Side-chain replacements in a minibinder against a Mesonia viral A-type inclusion protein

A methionine on one of the target's helices, directly before a proline, offers the binder a flexible, oily side chain. Other methionines lie nearby, with polar and charged residues around them. The target is a viral A-type inclusion protein from Mesonia, or possibly one domain of it, and the binder is a 94-residue minibinder. All structures and binding effects here come from computation, not from measurement.

Target sequence: MKKTLLLIFSAMLLASCGETPKPSKEKIHYDESIDEILAVHDEVMPKMGELSSLIEKTETKIDTTIDGKRFKVVNQELKDAHDFMMTWMKDFGEKFPNALKDTTYASEEYKKREPLLKEEKEEVREMKDRVNSSIKSAEKLLTQTDK

Starting binder sequence: SKKEALKELILEQVPDAPEDAVDIFIDEYGDYLLKEFELVAAADEAEREAAAEELIKDLVFNVRIHVYQLRKEWARLGITKGQRGAFRRARRRR

Here is the predicted structure of the unmutated complex.
Amino acid sequence: MKKTLLLIFSAMLLASCGETPKPSKEKIHYDESIDEILAVHDEVMPKMGELSSLIEKTETKIDTTIDGKRFKVVNQELKDAHDFMMTWMKDFGEKFPNALKDTTYASEEYKKREPLLKEEKEEVREMKDRVNSSIKSAEKLLTQTDK
Amino acid sequence: SKKEALKELILEQVPDAPEDAVDIFIDEYGDYLLKEFELVAAADEAEREAAAEELIKDLVFNVRIHVYQLRKEWARLGITKGQRGAFRRARRRR
Repeated sequence: MKKTLLLIFSAMLLASCGETPKPSKEKIHYDESIDEILAVHDEVMPKMGELSSLIEKTETKIDTTIDGKRFKVVNQELKDAHDFMMTWMKDFGEKFPNALKDTTYASEEYKKREPLLKEEKEEVREMKDRVNSSIKSAEKLLTQTDK
Repeated sequence: SKKEALKELILEQVPDAPEDAVDIFIDEYGDYLLKEFELVAAADEAEREAAAEELIKDLVFNVRIHVYQLRKEWARLGITKGQRGAFRRARRRR
């Protein structure tokens, strides 16, 4: 009797130690990829205020002079970067409607989604690069022509 | 204040968002969003309502991303509900 109770108790302790289902390696990779993509978005989002301010400032400097034409190019690059962020958010929501839910897919679905994840990692990185590059170009031009 | 009004709007639109998470969201994104709403308010009357609807959709999306990411970070770091105030103060310093 005491040995049987001890064995039952020991088995219950072992069962408690690790019996919640573990997510698959495929699910872990997928979820980490989504988190990576969203982390890039969160890094860029605070820069959108600076982006908006630079759009306003460069707009006032557009004219037919050589410098005014350079401001037109930079102003458009800033606007394009802003639009890219907005479009990216809508497109991401459509491509990954379950991204903010704890979702488990069949193994075949993870295989189908892997190229979508790779493409999205490149897309969000391009979005970040455009925002940063447009800000850098605008600040440089404003410094070079600062009046 | 404008940030208090923004918080009220966010909690109206996303009532299940933790208030502590919304506070952090406003710390980090509030100034940008207030400027965007000012631009919408200054838009032509014909376009103002549609622009406001679009901005609110973007707001909801960003709040939901923020809440999702923050809950995962709290879980990873073992941040309890009572510790969220200290977490917020430390986060503002970085």

Each step makes one replacement in the reference, meaning the best binder so far, and is compared with it.

The binder's Tyr32, on helix 2, rests against the target's Met45, Met48 and Gly49. Does Tyr32→Ile leave the predicted affinity intact? No, it drops, and tyrosine stays. The variant cannot be placed reliably on the target, but isoleucine's shorter reach and lack of a polar tip are plausible causes.

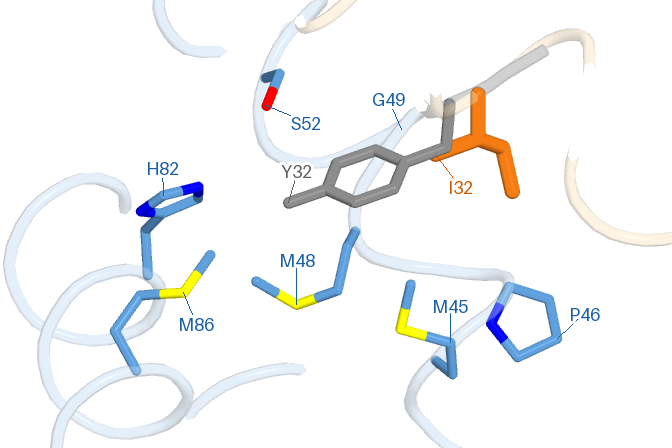
Tyr32→Ile, with the old side chain gray, the new one orange, and target residues including Met45, Met48 and Gly49 blue. Dashes in these pictures mark polar contacts in a single prediction; only those that persist from model to model count as bonds in the text.

On binder helix 3, Ile65 sits against the target's Leu38, His41 and Leu100. With Ile65→Leu, does modelled binding drop? No, it holds steady, and the reference is unchanged. Leucine meets the same residues while some contacts shift elsewhere, suggesting that a nonpolar side chain of equal size fills this space about as well.

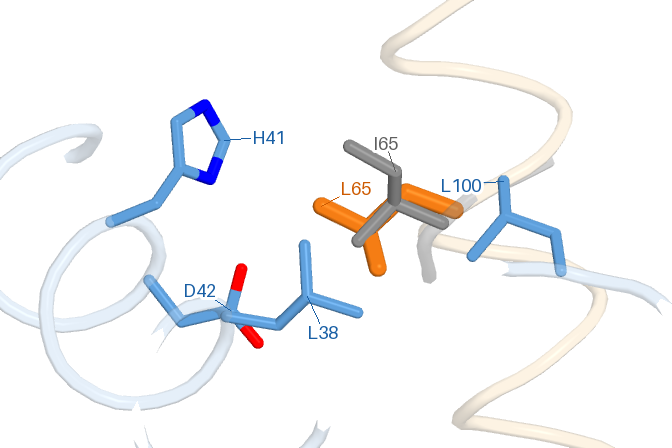
Ile65→Leu among the target's Leu38, His41, Asp42 and Leu100.

The binder's Phe61, also on helix 3, leans on the target's Met89 and Phe92. What is the expected outcome of Phe61→Glu? Binding is likely impaired relative to the reference, so the replacement is dropped. No dependable model of the complex emerges, though a charge is probably costly to bury against these nonpolar residues.

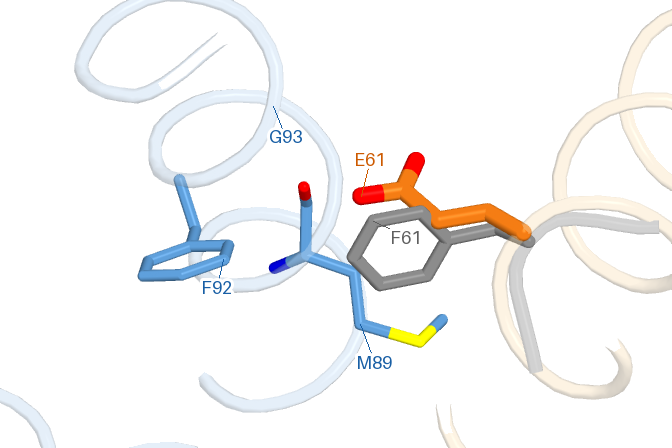
Phe61→Glu beside the target's Met89, Phe92 and Gly93.

Arg64 on binder helix 3 only grazes the target's Leu100. What does Arg64→Leu do to predicted binding? Nothing notable, and arginine stays. Leucine's contacts are uncertain, but such a marginal position may have little to lose.

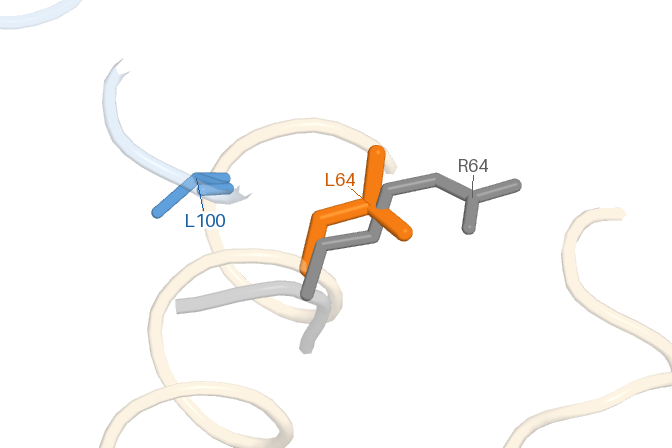
Arg64→Leu near the target's Leu100.

Glu54 on binder helix 3 forms a salt bridge with the target's Lys90. Does Glu54→Lys leave the computed affinity intact? Yes, it is about the same, and the reference stands. Although the variant's placement is unclear, two lysines cannot form a salt bridge, so the original pairing seems to contribute little.

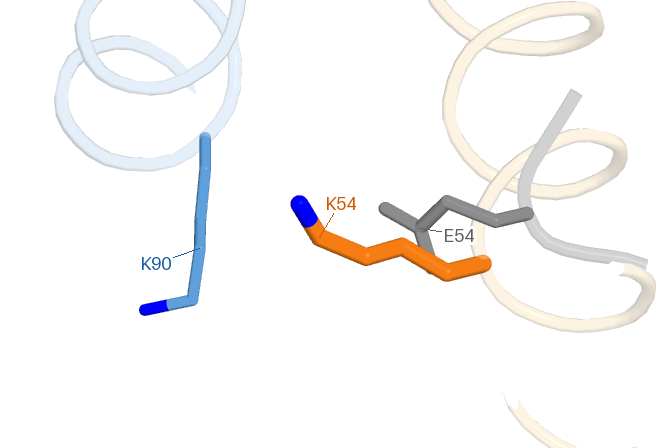
Glu54→Lys near the target's Lys90.

Farther along helix 3, the binder's Lys72 makes a salt bridge with the target's Asp35. With Lys72→Asn, does predicted binding drop? Yes, it drops, and lysine is retained. There is no trustworthy structure to inspect, but short, neutral asparagine presumably gives up a useful attraction to the aspartate.

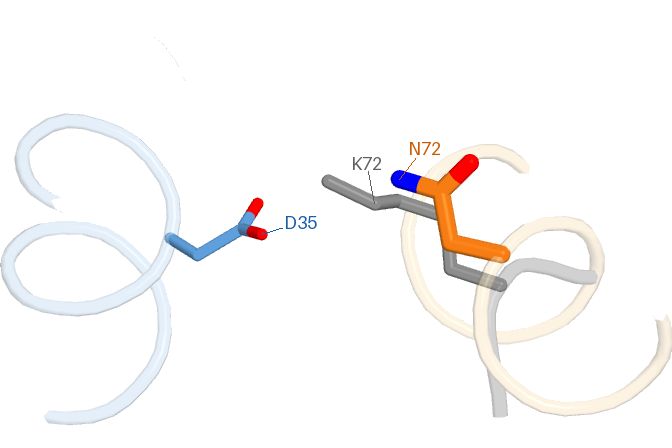
Lys72→Asn near the target's Asp35.

Tyr68 on binder helix 3 lies against the target's Leu38 and Leu100. How is Tyr68→Arg expected to compare with the reference? Binding is likely improved, and this variant becomes the reference. Arginine still touches the target's Leu38, and adds a salt bridge to its Asp35 and a hydrogen bond to the backbone of its Ala99. A long nonpolar stem with a positive tip appears to suit this boundary between oily and acidic surface. Contacts also shift elsewhere, with the binder's Phe61 now reaching the target's Leu100.

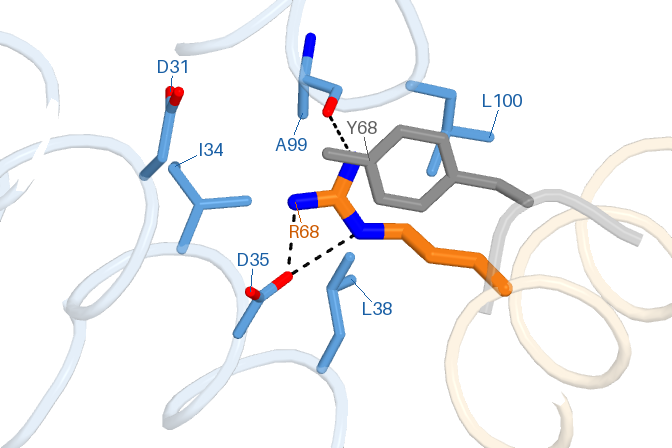
Tyr68→Arg with the target's Asp31, Ile34, Asp35, Leu38, Ala99 and Leu100.

Asp58 on binder helix 3 touches the target's Met89. What does Asp58→Met do to modelled binding? It makes little difference, so aspartate stays. The new side chain touches the same target residue, and its greater hydrophobicity apparently finds nothing further to exploit.

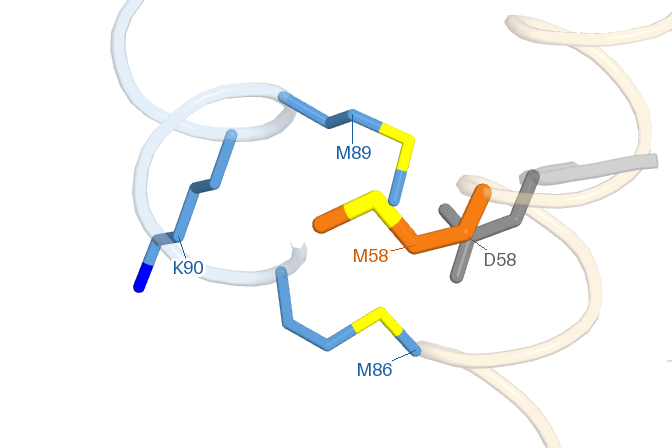
Asp58→Met beside the target's Met86, Met89 and Lys90.

In the current reference, Glu36 on binder helix 2 has no lasting contact with the target. Does Glu36→Gln leave the predicted affinity as it is? No, it actually increases, and glutamine is carried forward. The new residue only brushes the target's Ser52. Nearby, the binder's Phe25, Tyr29 and Tyr32 gain packing against the target's Met45, Met48 and Ser52, respectively, while Tyr29 loses its hydrogen bonding to the target's Asp42. Removing a charge may help the helix settle, but glutamine's own contact does not explain the gain.

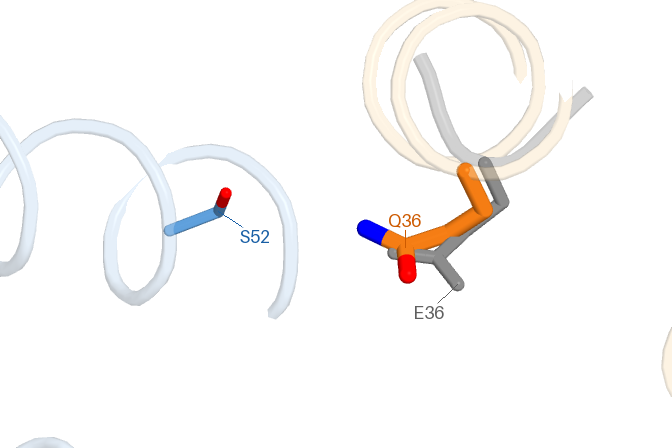
Glu36→Gln near the target's Ser52.

Tyr29 on binder helix 2 now rests on the target's Met45 and Met48. With Tyr29→Leu, does computed binding drop? No, it holds steady, and the reference keeps tyrosine. Leucine still meets the target's Met45, which suggests that nonpolar contact is enough here without an aromatic ring.

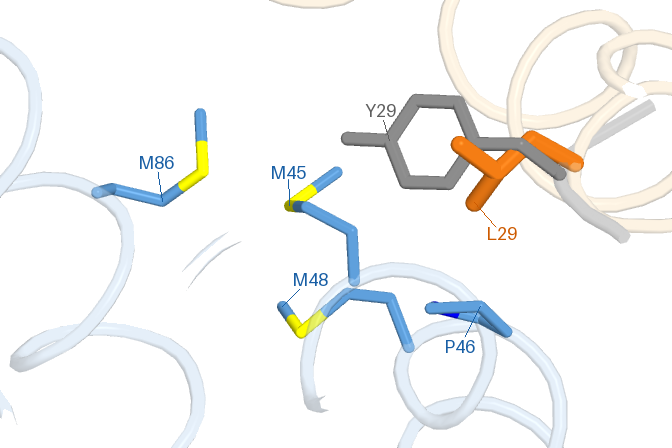
Tyr29→Leu with the target's Met45, Pro46, Met48 and Met86.

The binder's Lys72 lies against the target's Asp35 and pairs with its charge. What binding outcome is expected for Lys72→Arg? It is likely comparable to the reference, which keeps lysine. Arginine preserves both the packing and the salt bridge. Taken with the asparagine result, this points to a long, positive side chain as the requirement.

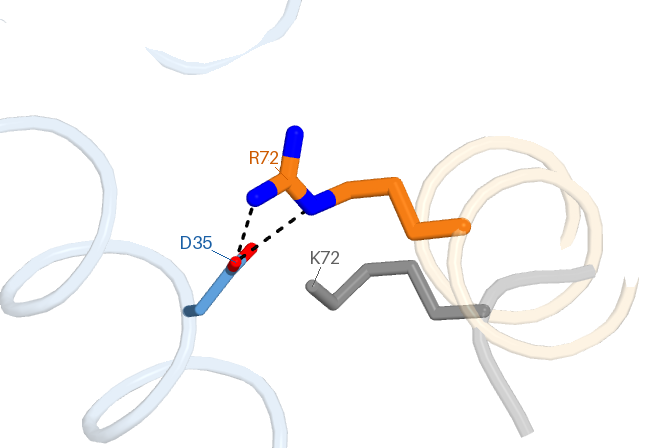
Lys72→Arg beside the target's Asp35.

In this reference, the binder's Asp58 touches the target's Met89 and also forms a salt bridge with its Lys90. What does Asp58→Gly do to predicted binding? It weakens it, and aspartate stays. Glycine makes no consistent contact, and the binder's Glu54 and Phe61 lose touch with the target's Lys90 and Leu100, respectively. Since methionine is tolerated here, lost packing or a loosened helix is a likelier cause than lost charge alone.

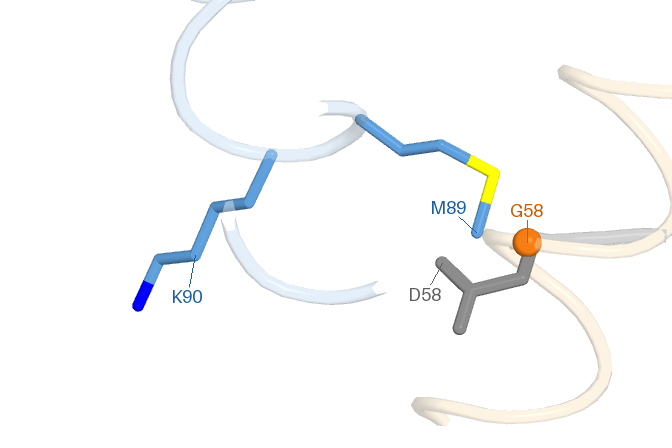
Asp58→Gly near the target's Met89 and Lys90.

The binder's Tyr32 now lies against the target's Met48, Gly49, Ser52 and His82, and forms a hydrogen bond with that histidine. Does Tyr32→Phe leave the modelled affinity intact? No, it drops sharply, and tyrosine is kept. How the variant would sit is unresolved, but phenylalanine lacks only the hydroxyl, so the hydrogen bond is probably important. Isoleucine cannot supply that group either.

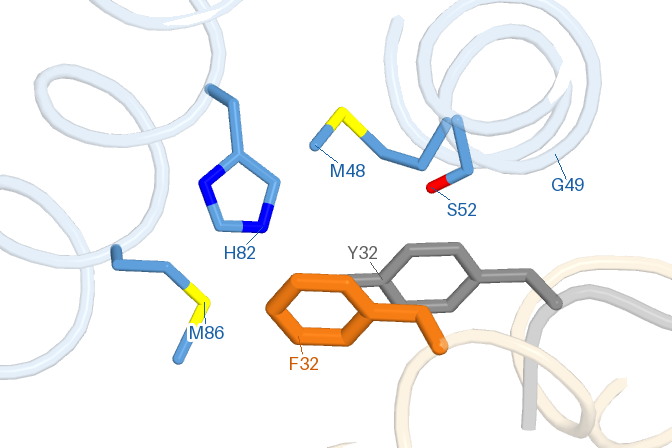
Tyr32→Phe among the target's Met48, Gly49, Ser52, His82 and Met86.

The binder's Phe61 contacts the target's Met89, Phe92 and Leu100. With Phe61→Val, does predicted binding drop? No, it climbs, and valine joins the reference. Valine touches only the target's Met89. Elsewhere, some helix 2 contacts disappear, but the binder's Gln36 gains a hydrogen bond to the target's Ser52, and the binder's Tyr32 and Asp58 reach the target's Met45 and Met86, respectively. A smaller side chain may let the helices seat better, provided it is nonpolar, as glutamate is not.

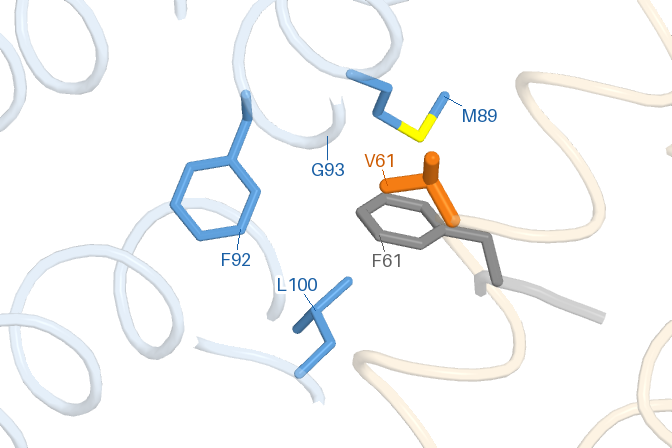
Phe61→Val with the target's Met89, Phe92, Gly93 and Leu100.

Leu33 on binder helix 2 makes no sustained contact with the target. What is the expected outcome of Leu33→Trp? Binding is likely improved relative to the reference, and the replacement is carried forward. Tryptophan reaches the target's Met45, Met86 and Met89, while the binder's neighboring Tyr32 shifts its contacts. The broad ring probably fills space that leucine leaves open, and flexible methionines mold well around aromatic surfaces.

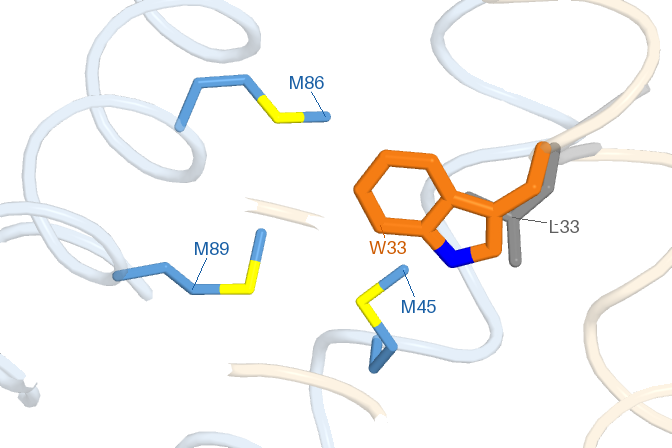
Leu33→Trp with the target's Met45, Met86 and Met89.

The binder's Ile65 still sits against the target's Leu38, His41 and Leu100. What does Ile65→Tyr do to computed binding? It weakens it greatly, so isoleucine stays. The variant has no reliable bound arrangement. Given that leucine is tolerated, the larger, polar-tipped ring probably crowds a snug space.

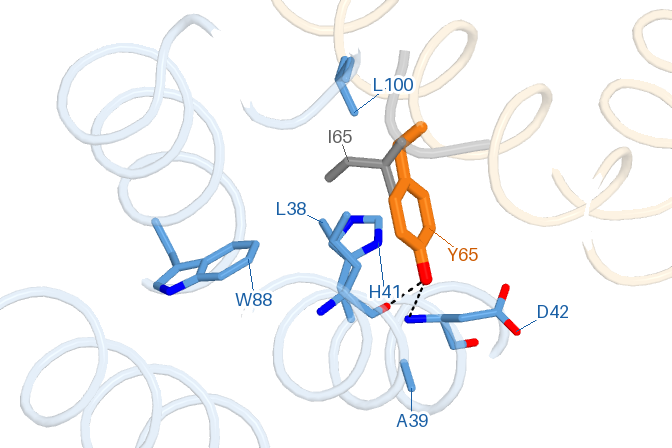
Ile65→Tyr among the target's Leu38, Ala39, His41, Asp42, Trp88 and Leu100.

The binder's Arg64 now rests on the target's Leu100. Does Arg64→Glu leave the predicted affinity intact? Yes, it is intact, and the reference is unchanged. Glutamate touches the same leucine. With positive, negative and nonpolar side chains faring alike, charge seems unimportant at this position.

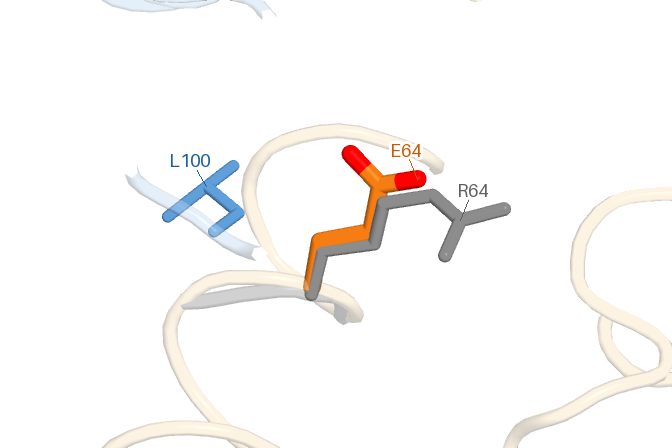
Arg64→Glu beside the target's Leu100.

The best design overall carries Leu33→Trp/Glu36→Gln/Phe61→Val/Tyr68→Arg. It is predicted to bind far better than the starting binder, and its interface is modelled with confidence.

Final binder sequence: SKKEALKELILEQVPDAPEDAVDIFIDEYGDYWLKQFELVAAADEAEREAAAEELIKDLVVNVRIHVRQLRKEWARLGITKGQRGAFRRARRRR

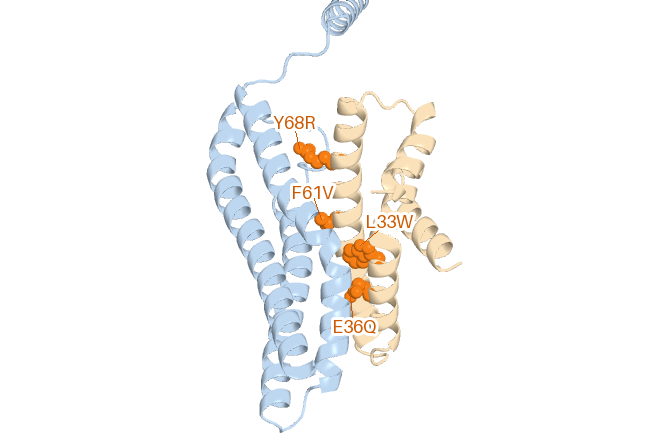
The final complex, with the target pale blue, the binder pale orange, and the side chains that differ from the start as orange spheres.

On binder helix 2, the predictions favor a large aromatic residue at position 33, where tryptophan covers the target's Met45, Met86 and Met89. They also favor tyrosine at 32, with its hydroxyl directed at the target's His82, and neutral glutamine over glutamate at 36, where the final model shows hydrogen bonds to the target's Ser52 and His82.

On binder helix 3, they favor a small nonpolar side chain at 61 against the target's Met89, and a medium aliphatic one at 65 against its Leu38, His41 and Leu100. Long, positive side chains at 68 and 72 suit the target's Asp35. Binder positions 29, 54 and 64 tolerate the replacements tried. The predictions argue against removing the hydroxyl at 32, using glycine at 58, placing a negative charge at 61, putting a bulky ring at 65, or giving up the positive charge at 72.